The target is baculoviral IAP repeat-containing protein 5.1-like, a survivin relative from the Cypriniformes, the order of carps and minnows. The binding site is a patch of loops where acidic side chains lie among prolines and aromatic rings, and the binder is a nanobody (VHH) of 112 residues.

Target sequence, which may be one domain of the full protein: MSNAEVIASRLLTFNQMYSYEKRLQTFSEWPFREDCQCTPELMAKAGFVHCPSENEPDVACCFYCLRELEGWEPEDNPWSEHAKRSPNCAFLHMKKTFDKLTAIEYFQLEQERLRIYIKKMGHRKIAFFRDEVETTSKNLRALI

Starting nanobody: EVQLVESGGGLVQAGGSLRLSCVASGITSLDRALAWYRQPPGNERDWVATIHKTKANYADSVKGRFTVSRDNAKNTLYLQMNSLEPEDTATYYCWDFKSKIWGQGTLVTVSS

Residues are numbered sequentially along each chain, not by an antibody numbering scheme. The site spans the target's Glu29 to Cys36, Glu54 to Asp58 and Glu70 to Glu75, and the nanobody meets it with both CDR loops and framework. Every structure and outcome here comes from computation, not from an assay. Each mutant is built on the current lead, the best design up to that point, and is compared with it.

Is K98R predicted to be tolerated without loss of affinity? Yes, and the computed affinity even improves. Lys98, in the binder's CDR3, has no steady contact with the target, whereas Arg98 forms a salt bridge with the target's Glu73. Both side chains are positive, so charge alone cannot account for the gain. Arginine reaches slightly farther and ends in a flat guanidinium group that pairs well with a carboxylate, which probably lets it hold a partner that lysine misses. This mutant becomes the current lead.

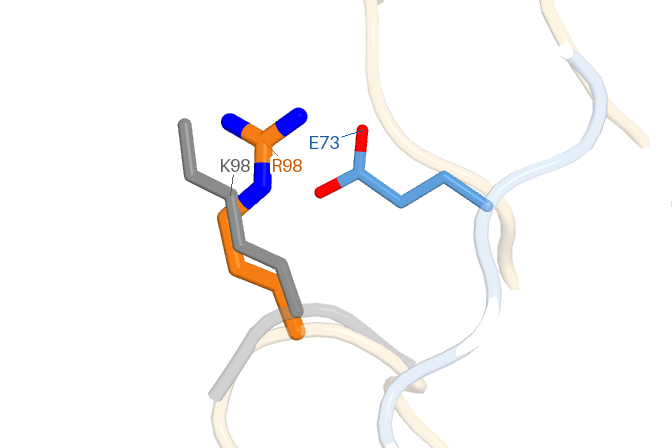
K98R beside the target's Glu73, with the old side chain in gray, the new one in orange and target residues in blue. In every panel, a dashed line is a polar contact in that particular model; the description keeps to bonds found in a majority of the models.

Would R98Q be likely to compromise the binder's hold on the target? Yes, the predicted hold is far weaker. The salt bridge to the target's Glu73 disappears, and Gln98 finds no lasting contact in its place. Nearby, the binder's Lys100 also stops lying against the target's Glu70. Glutamine can donate hydrogen bonds, but it is shorter and uncharged, and polarity alone seems insufficient beside this acidic loop. Arg98 stays.

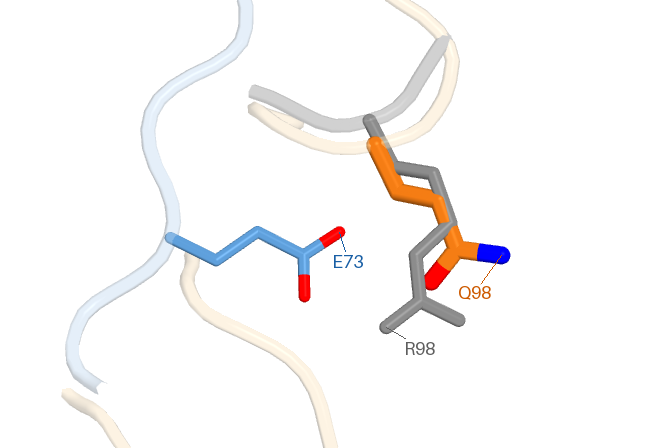
R98Q shown with the target's Glu73.

In which direction does the predicted affinity move with A56I? Downward. Position 56 lies in the binder's CDR2, and neither alanine nor isoleucine makes steady contact with the target there, so the contacts do not explain the loss. A bulkier, branched side chain might disturb the nanobody's own loop, but that is conjecture. The current lead keeps Ala56.

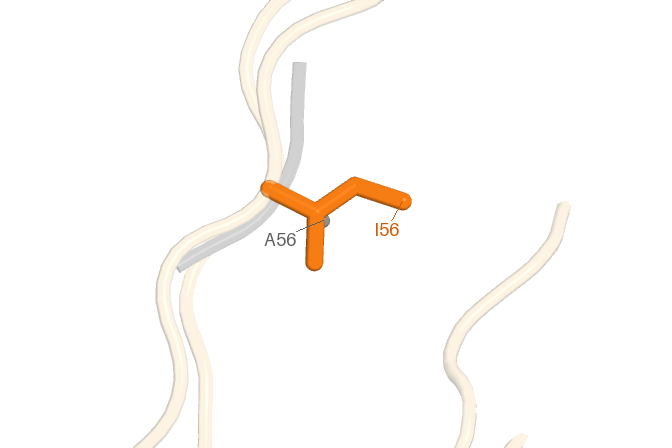
A56I, with no target residue close enough to be drawn.

Is R98L a predicted upgrade? No, it is a steep downgrade. With leucine in place of the arginine that pairs with the target's Glu73, the nanobody can no longer be placed on the target with confidence, so no new contacts can be described. Leucine offers a carboxylate neither charge nor hydrogen bonds. Taken with the lysine and glutamine results, this suggests that the position needs positive charge together with arginine's reach and shape. Arg98 is retained.

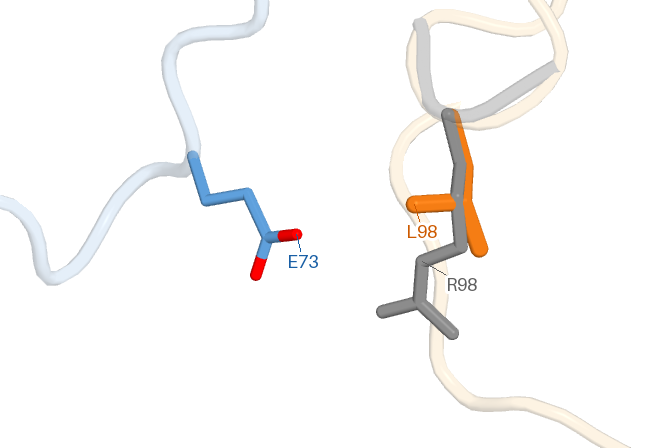
R98L laid onto the current lead's pose, with the target's Glu73.

Does H52Y impair modelled binding to the target? No, it improves it. His52, in the binder's CDR2, rests against the target's Pro74. Tyr52 keeps that contact and extends to Glu75, which it both touches and hydrogen bonds to. Aromatic faces sit well against proline rings, and the larger side chain covers more of this loop. Either the added surface or the hydrogen bond could be responsible, and this mutant alone cannot separate them. Tyr52 joins Arg98 in the current lead.

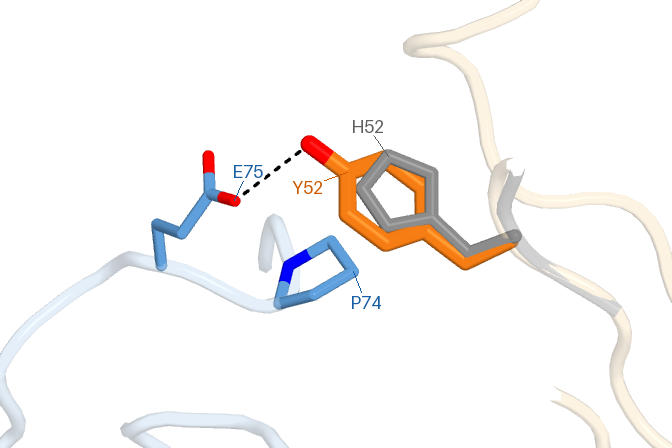
H52Y with the target's Pro74 and Glu75.

Is predicted binding diminished in the N57W mutant? No, it is enhanced. Asn57, also in CDR2, touches the target's Arg33 and hydrogen bonds to the backbone of Arg33 and Glu34. Trp57 gives up the bond to Arg33 but still has one to the Glu34 backbone, and it lies against Phe32, Arg33, Cys36 and Pro74. The broad indole ring thus spans two separate target loops, and the nonpolar surface it covers probably more than repays the lost hydrogen bond. The replacement is carried forward, so the current lead now has K98R/H52Y/N57W.

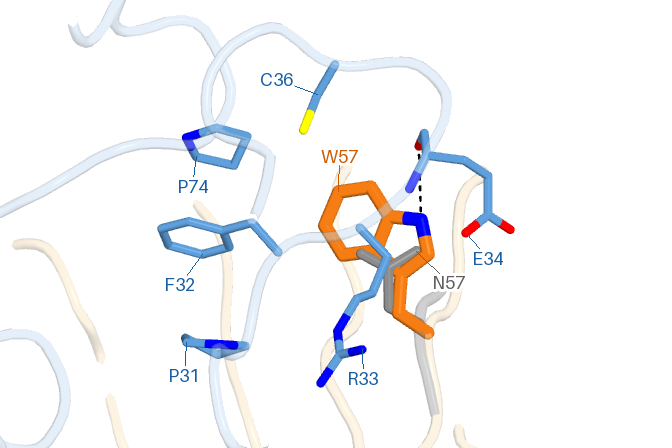
N57W among the target's Pro31, Phe32, Arg33, Glu34, Cys36 and Pro74.

Is W95L expected to be tolerated without loss of affinity? Yes, the predicted affinity is about unchanged. Trp95, in the binder's CDR3, sits against the target's Pro57, and Leu95 does the same. Hydrogen bonds also appear elsewhere, from the binder's Gln39 to the target's Glu54 and from the binder's Arg45 to the target's Asn55. A smaller hydrophobic side chain may be enough for this proline, or the new bonds may offset what the ring supplied. With no clear gain, the current lead keeps Trp95.

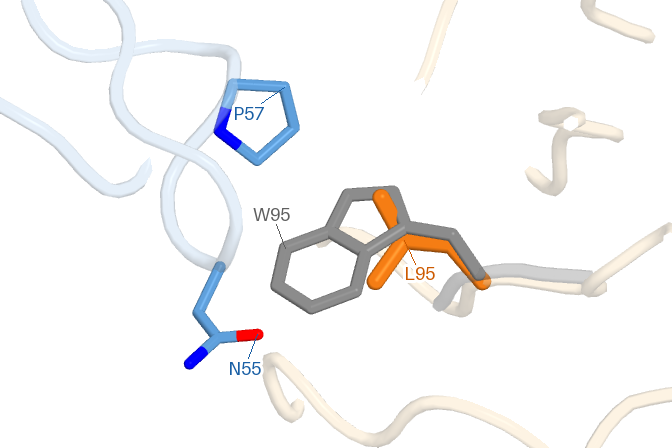
W95L with the target's Asn55 and Pro57.

Would A33V be likely to compromise the hold on the target? Yes, the modelled hold loosens greatly. Ala33, in the binder's CDR1, touches the target's Pro74, while Val33 touches Phe32 instead. The disturbance spreads: the binder's Trp47 comes away from the target's Glu29, Tyr52 from Glu75, and Lys55 no longer lies against Asp35. Valine is only modestly larger than alanine, so these scattered losses suggest a tight spot where a little extra bulk shifts the whole nanobody. Ala33 stays.

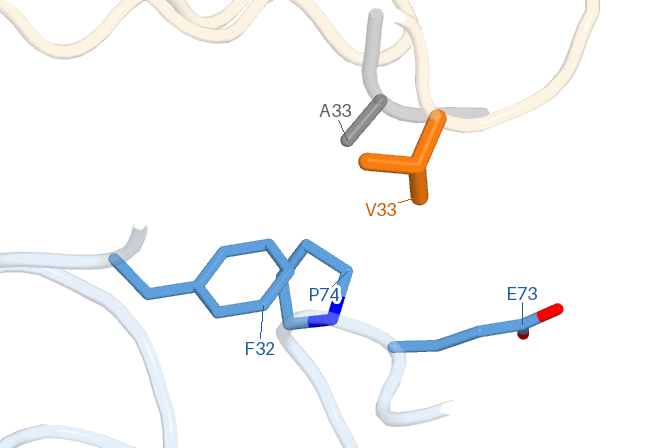
A33V with the target's Phe32, Glu73 and Pro74.

Which way does the computed affinity move with A33P? Downward, though less sharply than with valine. Pro33 preserves alanine's contact with the target's Pro74 and adds one with Glu73, but the binder's Trp47 again loses touch with the target's Glu29. Proline's compact ring may fit the space better than a branched side chain while still crowding it, and it also restricts the CDR1 backbone. An added contact is therefore no guarantee of a better design. The current lead is unchanged.

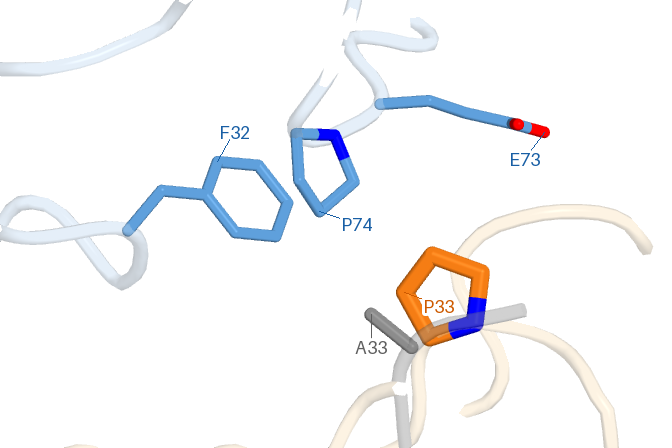
A33P with the target's Phe32, Glu73 and Pro74.

Is Y52F an upgrade in the predictions? No, it is more of a sidegrade. Phe52 lies against the target's Pro74 and Glu75 just as Tyr52 does. The replacement removes only the hydroxyl, so the ring appears to do most of the work. The hydrogen bond to Glu75 seen when tyrosine first arrived is not a steady feature of the current lead either, which supports that reading. Tyr52 remains.

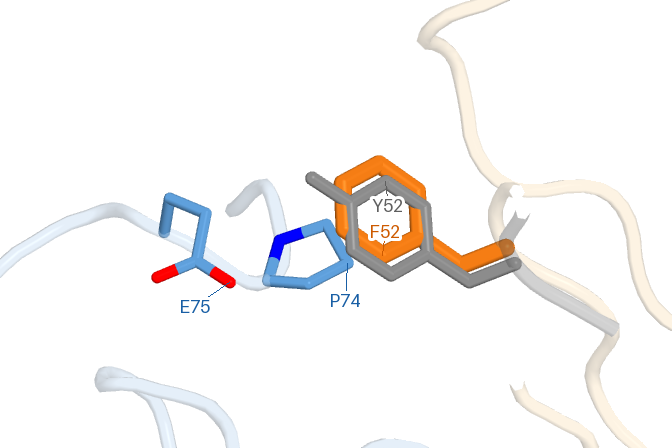
Y52F with the target's Pro74 and Glu75.

Does Y52W impair predicted binding? No, it leaves it about intact. Trp52 keeps tyrosine's contacts with the target's Pro74 and Glu75 and also reaches Cys36. Its neighbors adjust: the binder's Lys55 trades a hydrogen bond to the backbone of the target's Asp35 for a salt bridge with that residue, and the binder's Trp57 now leans on the target's Glu34. There seems to be room for a larger aromatic ring but no net reward for it, and the current lead keeps Tyr52.

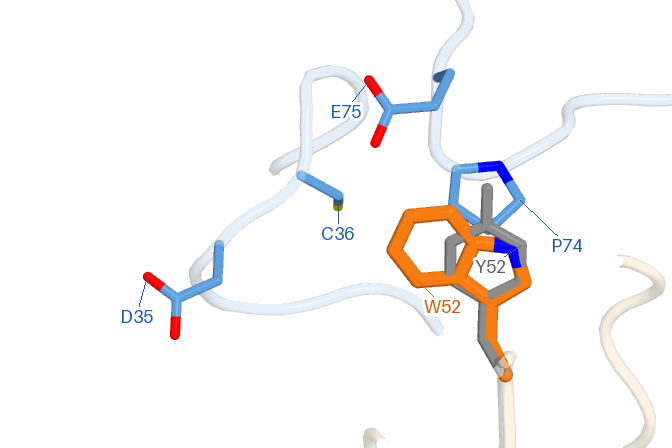
Y52W with the target's Asp35, Cys36, Pro74 and Glu75.

Is modelled binding diminished in the K100F mutant? Yes, severely. Lys100, in the binder's CDR3, lies along the target's Glu70 and forms a salt bridge with it. Phe100 loses both interactions and touches Gly71 instead, while the binder's Trp47 parts from the target's Glu29. Aromatic rings suit the surface around Pro74, but here a ring leaves a carboxylate without its positive partner, which is the likely cost. Lys100 is kept.

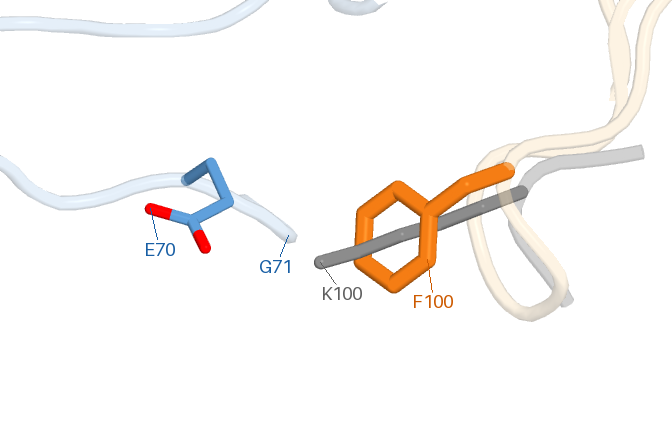
K100F with the target's Glu70 and Gly71.

Is Y52Q predicted to be tolerated without loss of affinity? No, the predicted loss is large. Once glutamine replaces the ring that covers the target's Pro74 and Glu75, the modelling yields no reliable arrangement of the complex. Glutamine could in principle hydrogen bond to Glu75, but it is flexible and has no broad face to set against a proline. This fits the idea that the ring matters more than a polar tip. Tyr52 stays.

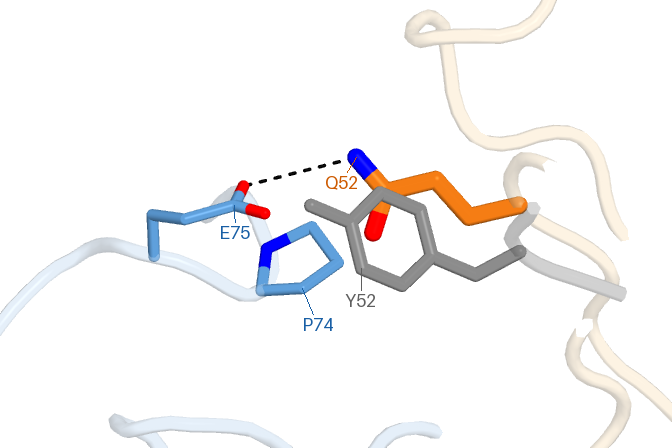
Y52Q laid out beside the target's Pro74 and Glu75.

Would Y52D be likely to compromise the binder's hold? Yes, the computed hold is much weaker. Asp52 still touches the target's Pro74 but no longer reaches Glu75, and the binder's Arg98 loses its salt bridge with the target's Glu73. Besides removing the ring, aspartate brings a negative charge to a loop where glutamates flank the proline on both sides, so repulsion probably adds to the loss of contact. The replacement is not adopted.

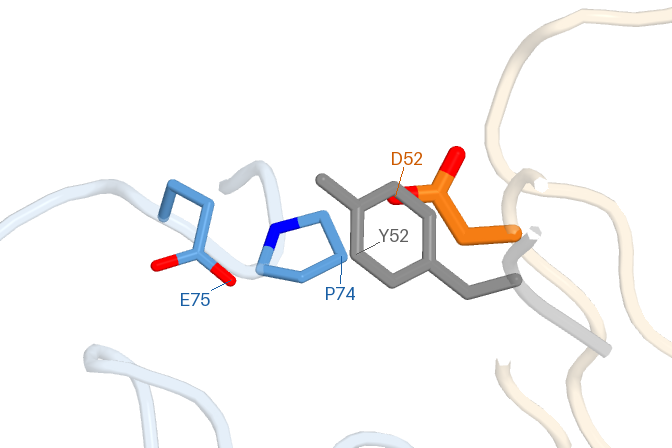
Y52D with the target's Pro74 and Glu75.

In which direction does the expected affinity move with A33E? Steeply downward. Alanine's contact with the target's Pro74 gives way to a complex too uncertain for its contacts to be read. Glutamate is larger and negatively charged, and this position lies close to the target's Phe32 and Glu73. Crowding would explain why valine, proline and glutamate all fare worse than alanine, and the charge may be a further burden here. Ala33 is retained.

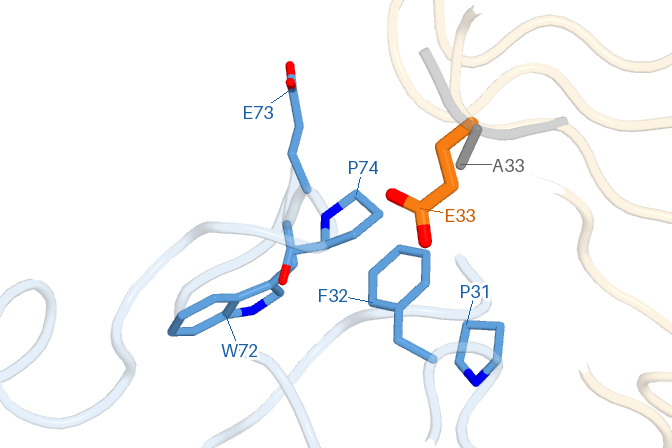
A33E laid onto the current lead's pose, with the target's Pro31, Phe32, Trp72, Glu73 and Pro74.

Is Y52L a predicted upgrade? No, it is a major downgrade. Tyrosine covers the target's Pro74 and Glu75, whereas the leucine mutant settles into no dependable position on the target. Leucine is hydrophobic but branched rather than flat, so hydrophobicity alone does not seem to be enough. Tyrosine, phenylalanine and tryptophan perform alike, the smaller histidine trails tyrosine, and the nonaromatic residues tried fall far behind, which points to a need for a sizeable aromatic face. Tyr52 stays.

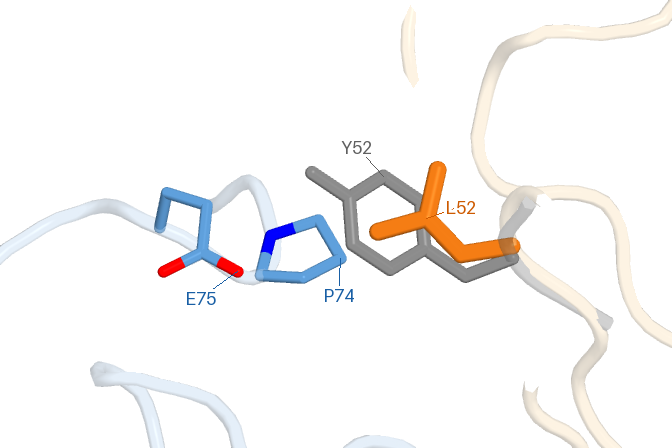
Y52L laid onto the current lead's pose, with the target's Pro74 and Glu75.

The best design overall carries H52Y/N57W/K98R. It is predicted to bind far better than the starting nanobody, and its interface is modelled with confidence.

Final nanobody: EVQLVESGGGLVQAGGSLRLSCVASGITSLDRALAWYRQPPGNERDWVATIYKTKAWYADSVKGRFTVSRDNAKNTLYLQMNSLEPEDTATYYCWDFRSKIWGQGTLVTVSS

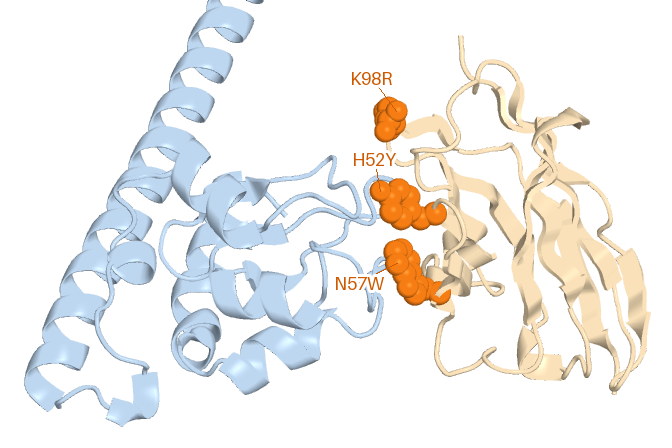
The whole final complex, with the target in pale blue, the binder in pale orange and the side chains that differ from the start as orange spheres.

For this target, the predictions favor aromatic rings around Pro74 and positive charges facing the nearby glutamates. Binder position 52 does best with tyrosine, phenylalanine or tryptophan over the target's Pro74 and Glu75, and position 57 benefits from a tryptophan that links Pro74 to the loop bearing Phe32 and Cys36. In CDR3, arginine at 98 pairs with the target's Glu73 and lysine at 100 with Glu70. Position 33 favors the small side chain of alanine, while 95 accepts either tryptophan or leucine against the target's Pro57.

The rest of the modelled interface is not tested by replacement. The binder's Trp47, Thr50 and Phe97 engage the target's stretch from Glu29 to Arg33, Lys55 meets Asp35, and Tyr37 and Trp102 gather around Pro57. The predictions argue against enlarging position 33, putting isoleucine at 56, removing the ring at 52, stripping the positive charge from 98 or 100, and bringing acidic side chains near the target's Glu73 and Glu75.